# Minibinder variants against an Erwiniaceae tautomerase family protein

Target, a tautomerase family protein from Erwiniaceae (possibly one domain of it): MPFSRIALPVGTTSDFRTSLSEILHLTLVDFFDVPPDDCFQLLDEYAPEQRVFPRHYLGGPRSEGFIWFHITAGRPRSVEQKQQFYHHLAHRLSSELAVRPEDVMVTLSFTQPEDWSFACGNAFHWPAENTL

Starting minibinder, 93 residues: SDDDDPSLSLEERLIRLLRRQRARGVTVRAARVDAAELEEQYGVPFPPNEVMIFVRVVRASAEDKARIRRLARRLRASGEGGHKYIVEFDFVD

Modelled complex:
Amino acid sequence: MPFSRIALPVGTTSDFRTSLSEILHLTLVDFFDVPPDDCFQLLDEYAPEQRVFPRHYLGGPRSEGFIWFHITAGRPRSVEQKQQFYHHLAHRLSSELAVRPEDVMVTLSFTQPEDWSFACGNAFHWPAENTL
Amino acid sequence: SDDDDPSLSLEERLIRLLRRQRARGVTVRAARVDAAELEEQYGVPFPPNEVMIFVRVVRASAEDKARIRRLARRLRASGEGGHKYIVEFDFVD
Repeated sequence: MPFSRIALPVGTTSDFRTSLSEILHLTLVDFFDVPPDDCFQLLDEYAPEQRVFPRHYLGGPRSEGFIWFHITAGRPRSVEQKQQFYHHLAHRLSSELAVRPEDVMVTLSFTQPEDWSFACGNAFHWPAENTL
Repeated sequence: SDDDDPSLSLEERLIRLLRRQRARGVTVRAARVDAAELEEQYGVPFPPNEVMIFVRVVRASAEDKARIRRLARRLRASGEGGHKYIVEFDFVD
């Protein structure tokens, strides 16, 4: 149940954005146990005057290629799962797309199943009964 | 082991693995919800081949978590029985 917003600068190619989206999704599948078909993303491009971030703060130096991943997930993940996710996302972006690790910022928001309506005004339900 | 027994479907392998966890005292909540059950619950049609499997496991060992992940990922990819499996799992420590 993740929904992700990817904040990136204007001027990237369509191929870059397609690859960025796929790397994020596969990393969610691999480290957050997300089903392969469960992909909801918005890629938000910002002009330079719309992007405010420090060059150095708890890491850096950041460049104009700075990317923020804001991920809303349907349930909590462990500290270990989060650490693995941050590490592998930055590593894959670096090795596959030449994105500088210093330019990768991630924030996570965790929710409960009842915080989601996927369509038709229906709330998502985790089954109450064991049937397995 | 049952995990790799070619005479068992992947769904049956997962079910048996979850049962073994419970037999060892691990808390497991799991459910299988098919398209007819989803339609009844939500009042709208669902693809007839869709099967959702929900699995929540509390304080399983790292080795047992890996086994569950592997079977769940294999089941998702399989198309077994003509089904589209959606497997949601949650490991609580």

The site consists mostly of loops. The target's C-terminal tail, from about Asn122 to Leu132, runs along binder strand 1 and also meets helices 1 and 2 and strand 2. Binder helix 3 and strand 3 cover an acidic target loop, Asp33 to Asp38, and the nearby Arg75.

Every structure and outcome here reflects how a prediction model sees the interface, and none comes from an experiment. Each mutant is compared with the baseline, the best design so far, and its changes carry forward only if it becomes the new baseline.

## Strands 1 and 3

R29E is predicted to weaken binding. Arg29, on binder strand 1, hydrogen-bonds to the backbone of target Ala128, and the mutant has no reliable docked position. Glutamate cannot donate that bond and may also be repelled by target Glu129.

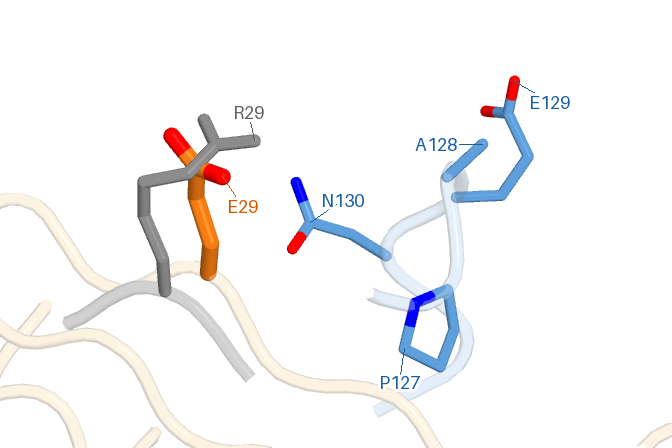
R29E beside target Pro127 to Asn130, with the old side chain gray, the new one orange and target residues blue. Only one of the repeated predictions is pictured each time, with dashes for its possible hydrogen bonds; the text goes by what most predictions agree on, which may be fewer bonds.

Q41I+F89Q is expected to hurt. In the baseline, Gln41 on helix 2 grazes target His125, while Phe89 on strand 3 rests against target Asp33 and bonds through its backbone to target Arg75. The mutant cannot be placed with confidence, and the effects of the two changes cannot be separated.

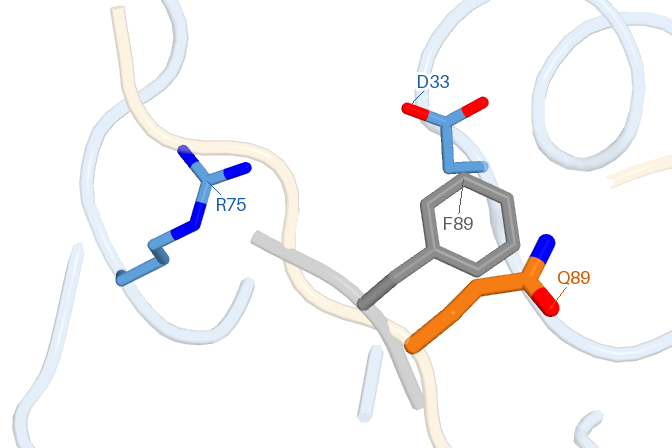
F89Q with target Asp33 and Arg75.

F91W, further along strand 3, is predicted to diminish binding. Phe91 only brushes target Asp33, so there is little contact to lose. The larger indole may fit poorly, but the mutant's pose is too uncertain to tell.

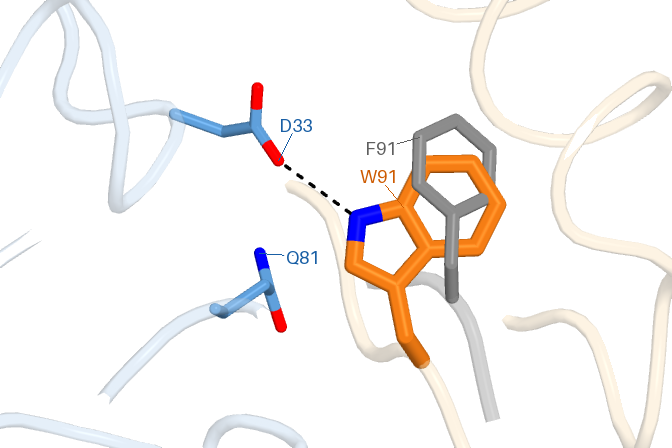
F91W with target Asp33 and Gln81.

V28T+A31Q+D93H is expected to hurt badly. On strand 1, Val28 lies at the fringe of target Asn130 and Ala31 sits against target Pro127, while the binder's terminal Asp93 has no steady partner. No dependable complex emerges. Glutamine may crowd the tail, though it is not tested alone.

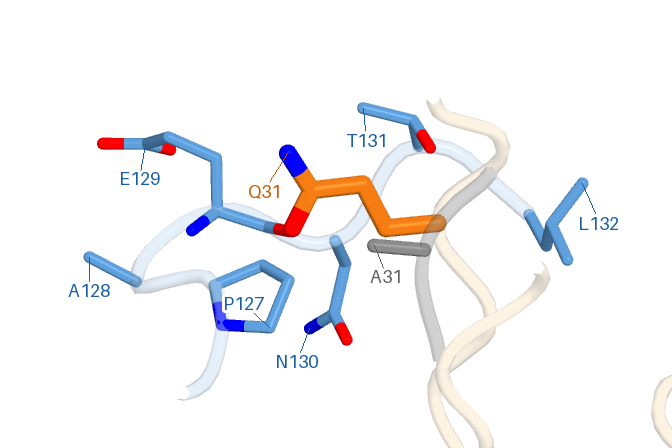
A31Q, overlaid in the baseline pose, beside target Pro127 to Leu132.

## Helices 2 and 3 and the adjoining sheet

Y42V+R76M is predicted to boost binding and becomes the baseline. On helix 2, Tyr42 lies against target Asn122 and His125 and bonds to the latter's backbone, whereas Val42 makes just a backbone hydrogen bond to Asn122. On helix 3, Met76 keeps arginine's contact with target Pro36 but drops those with Pro35 and the Asp33 backbone. The tail's bonds to strand 1 rearrange, and binder Arg22 gains a salt bridge to target Glu129. The local losses do not explain the improvement, and neither change can claim it alone.

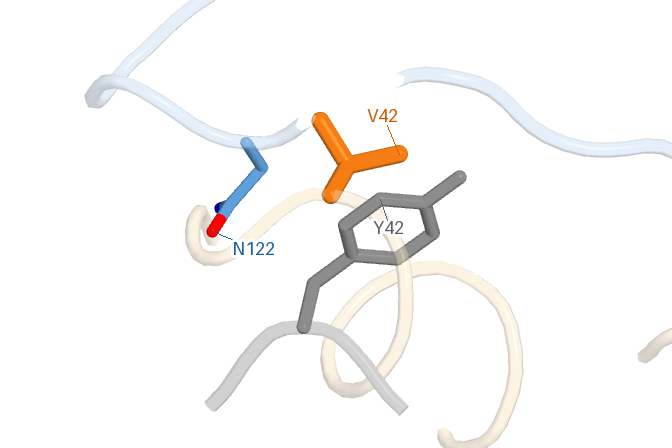
Y42V, overlaid in the mutant's pose, beside target Asn122.

With A31R, binding is predicted to weaken. Arg31 keeps alanine's contact with target Pro127, reaches Thr131 and forms a salt bridge with Glu129. Binder Arg22, however, loses its own bridge to that glutamate, and the tail's backbone bonds shift. The new ion pair may simply displace an existing one.

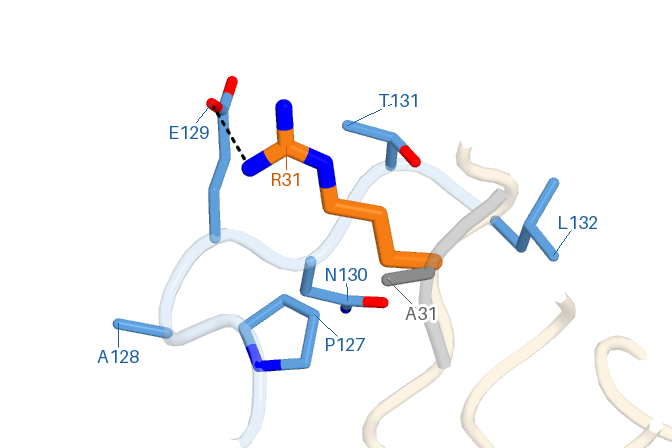
A31R along target Pro127 to Leu132.

A30I+R56I+F89N is predicted to diminish binding sharply. In the baseline, Ala30 on strand 1 pairs with the backbone of target Asn130 and touches Leu132, Arg56 on strand 2 skims target Trp126, and Phe89 meets target Asp33 and Arg75. The mutant finds no convincing pose. Bulk at position 30 and polarity at 89 are both plausible causes.

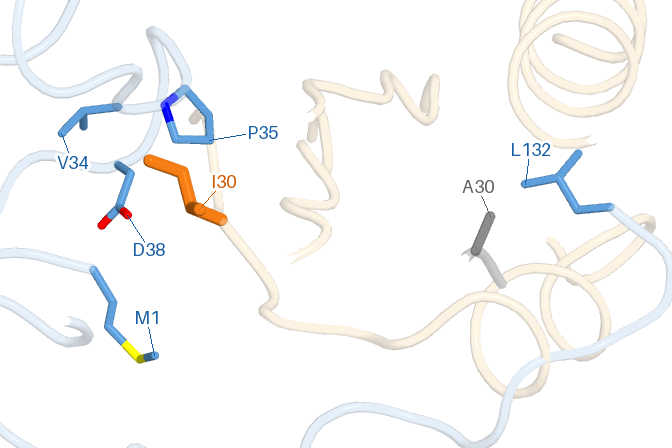
A30I, overlaid in the baseline pose, with target Met1, Val34, Pro35, Asp38 and Leu132.

V28Y+E88W is expected to leave binding about the same, so the baseline stays. Position 28 remains at the margin of the tail. On strand 3, Glu88 touches target Pro35 and pairs with Arg75, but lies near the like-charged Asp38. Trp88 instead lies against target Met1, Pro35 and Phe124, and the added packing and relieved repulsion may offset the lost salt bridge.

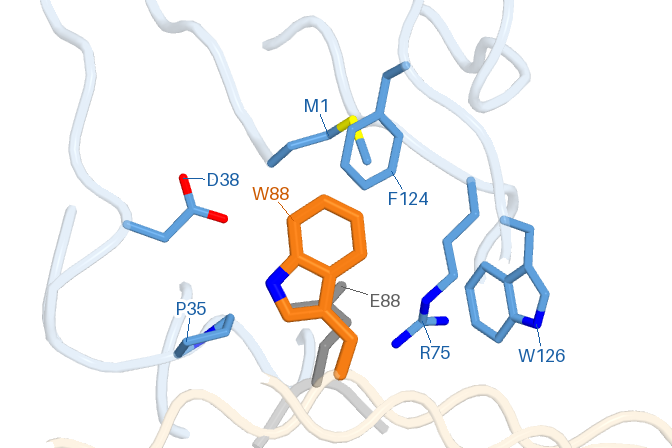
E88W among target Met1, Pro35, Asp38, Arg75, Phe124 and Trp126.

R69L+E88D is predicted to weaken binding. On helix 3, Leu69 still touches target Asp33 but cannot form arginine's salt bridge. Asp88 keeps the bridge to target Arg75 but, being shorter than glutamate, no longer reaches Pro35. Either loss could matter.

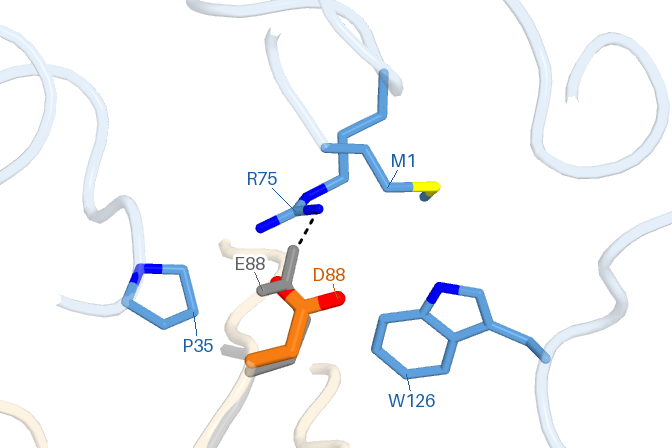
E88D with target Met1, Pro35, Arg75 and Trp126.

## Around the target's aromatic tail segment

Q41L+F54Y leaves predicted binding essentially unchanged and is not kept. Leu41 settles against target His125, which glutamine only grazes. On strand 2, Tyr54 retains phenylalanine's contacts with target Trp126 and Pro127 but loses Phe124. The effects may cancel, or both may be small.

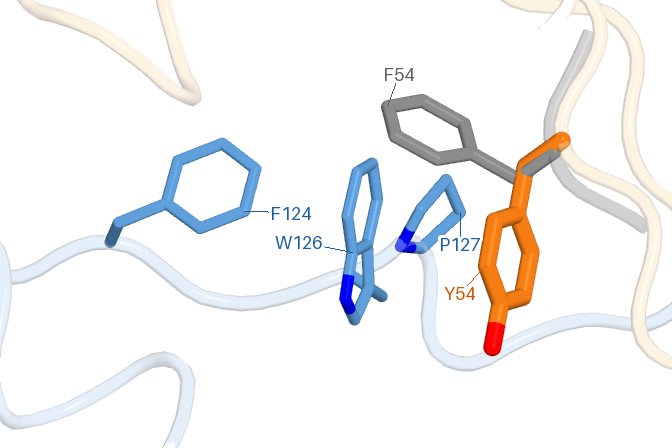
F54Y with target Phe124, Trp126 and Pro127.

R22H+Q41I+V87A is expected to hurt severely. Arg22 on helix 1 holds target Glu129 and the Leu132 backbone, whereas Gln41 and strand 3's Val87 make only glancing contacts. No trustworthy pose remains. The shorter, mostly neutral histidine may release the tail, although Q41I has also appeared in another unfavorable mutant.

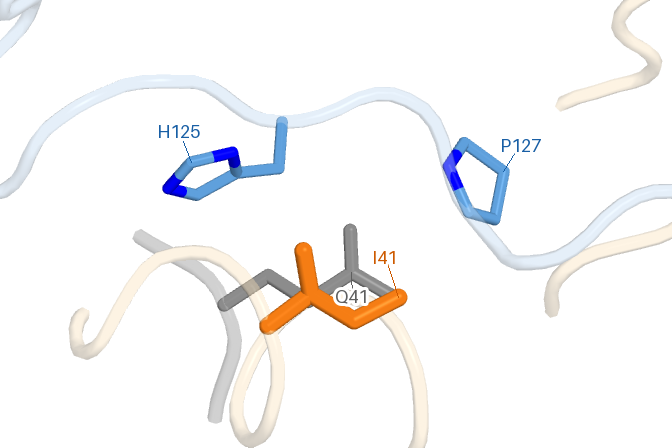
Q41I with target His125 and Pro127.

For V42Q+F54Y, the prediction is much weaker binding. Val42's backbone bond to target Asn122 and Phe54's packing with target Phe124, Trp126 and Pro127 give way to an uncertain pose. Since Tyr54 is tolerated alongside Leu41, suspicion falls on the polar Gln42 or on the combination.

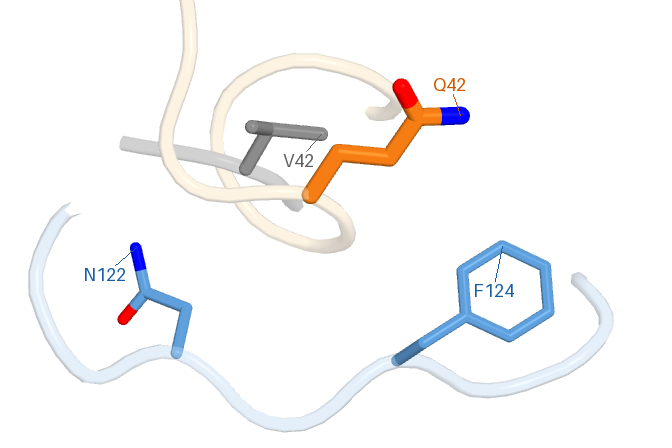
V42Q, overlaid in the baseline pose, with target Asn122 and Phe124.

## Strand 3 at target Arg75

F89L is predicted to strengthen binding and is carried forward. Leu89 keeps the backbone bond to target Arg75 and gives up the ring's contact with Asp33, while the tail's hydrogen bonds rearrange again. A smaller hydrophobic side chain may sit more easily here, but the contacts offer no clear explanation.

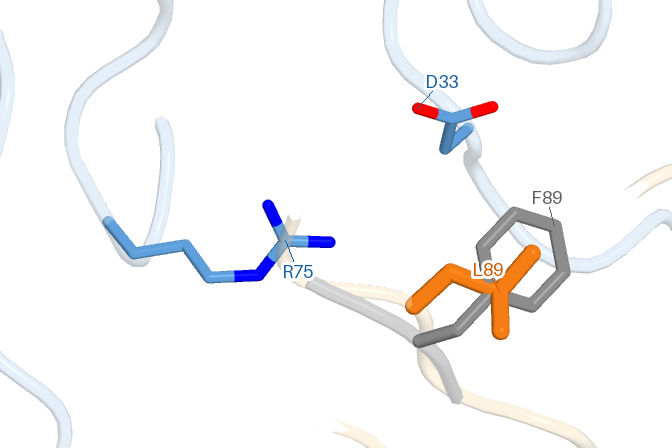
F89L with target Asp33 and Arg75.

E88M+L89E is predicted to diminish binding greatly. Methionine cannot keep Glu88's salt bridge to target Arg75, and Glu89 puts a charge in place of leucine near the acidic loop. The mutant's placement is unreliable. Because Trp88 loses the same bridge without evident cost, Glu89 is the likelier culprit, in line with the mutants carrying Gln89 and Asn89.

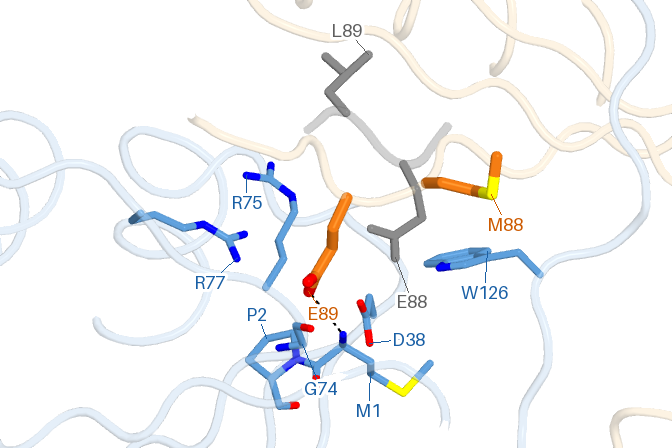
E88M+L89E amid target residues including Met1, Asp38, Arg75 and Trp126.

## Strand 1 and helices 1 and 2 along the tail

R29T+V42Y is expected to help, and this mutant becomes the baseline. Thr29 trades arginine's bond to target Ala128 for packing against Asn130. The restored Tyr42 keeps the backbone bond to target Asn122, leans on that residue and bonds to the His125 backbone. This hints that valine was not the useful part of Y42V+R76M, though neither pair isolates it.

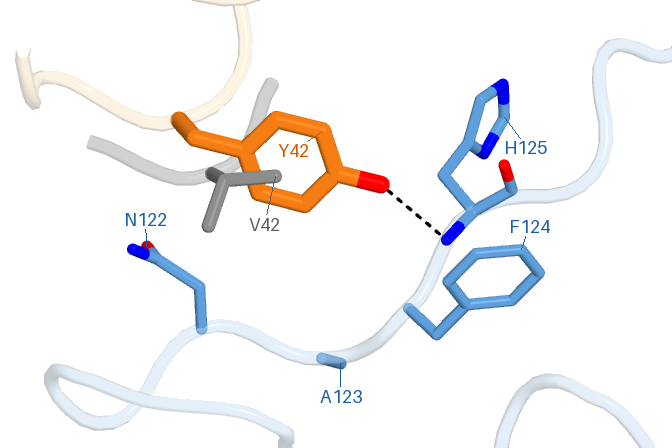
V42Y beside target Asn122 to His125.

T29K+A30V+G79R makes no clear difference to predicted binding and is set aside. Lys29 touches target Glu129 instead of Asn130. Val30 adds packing with target Thr131 but loses alanine's backbone pairing with Leu132. Binder loop position 79 has no lasting target contact before or after.

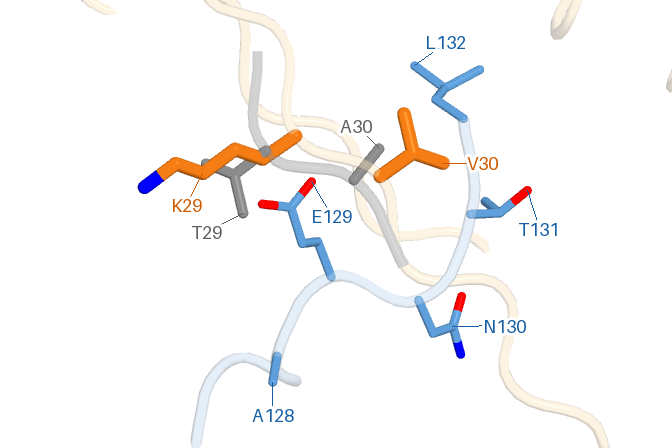
T29K+A30V along target Ala128 to Leu132.

R22K+V33L+Q41E is predicted to boost binding, and all three changes are kept. Lys22 exchanges arginine's hydrogen bonds to target Asn130 and Leu132 for a salt bridge with Glu129. On strand 1, Leu33 packs against target Pro127, which valine hardly reaches, and on helix 2, Glu41 adds a hydrogen bond to target His125. Strand 1 loses some backbone bonds, but binder Leu18, Arg19 and Val28 close around target Leu132. A snugger seat for the tail may explain the gain, which cannot be assigned to one change.

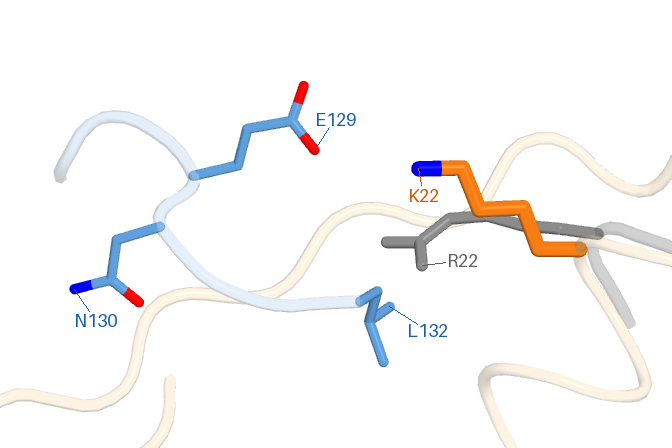
R22K with target Glu129, Asn130 and Leu132.

Y42I is expected to hurt. Ile42 preserves the backbone bond to target Asn122 and the contact with Phe124, but loses tyrosine's packing and hydrogen bond with His125. As a single change, it suggests that the ring's reach and its hydroxyl are useful in this baseline.

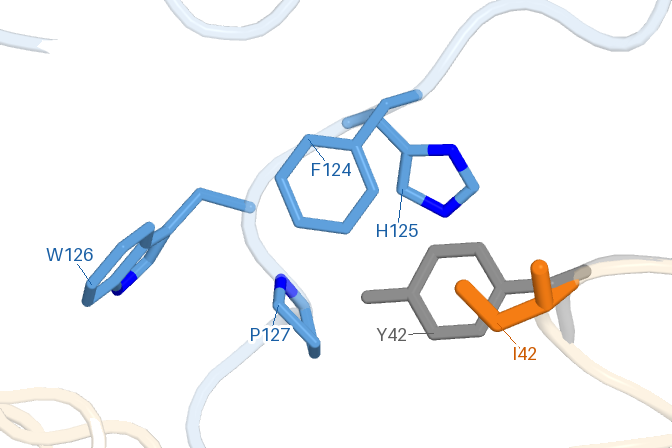
Y42I beside target Phe124 to Pro127.

## The whole interface

The best design is the R22K+V33L+Q41E mutant, which differs from the start by R22K+R29T+V33L+Q41E+R76M+F89L. Its interface is modelled with confidence, and it is predicted to bind far better than the starting design.

Final sequence: SDDDDPSLSLEERLIRLLRRQKARGVTVTAARLDAAELEEEYGVPFPPNEVMIFVRVVRASAEDKARIRRLARRLMASGEGGHKYIVELDFVD

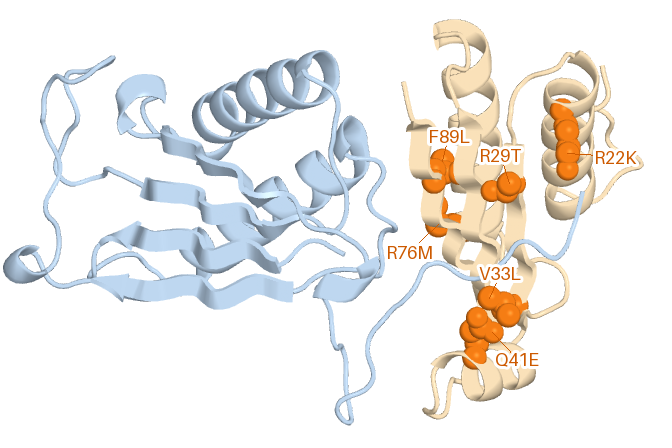
The final complex, with the target pale blue, the binder pale orange and side chains that differ from the start as orange spheres.

The predictions favor a binder that cradles the target's tail. Binder Ala30 pairs with the tail's backbone, and Ile15, Leu18, Arg19 and Val28 surround target Leu132. Nonpolar Ala31, Leu33 and Phe54 meet target Pro127, with Phe54 also reaching Phe124 and Trp126. The favored design has a positive side chain at 22 for target Glu129, and Glu41 and Tyr42 as hydrogen-bonding partners for target His125.

At the acidic loop, the predictions favor complementary charges around a nonpolar patch. Binder Arg69 and Arg73 pair with target Asp33, Lys84 with target Asp37, and Glu88 and Asp90 with target Arg75. Binder Met76 and Ile86 cover the loop's prolines, and leucine is preferred to phenylalanine at 89.

Single changes argue against Glu29, Arg31, Ile42 and Trp91 in the binder. Combined changes argue, less directly, against polar residues at 89, His22, Ile30, Gln42 and removing the charge at 69.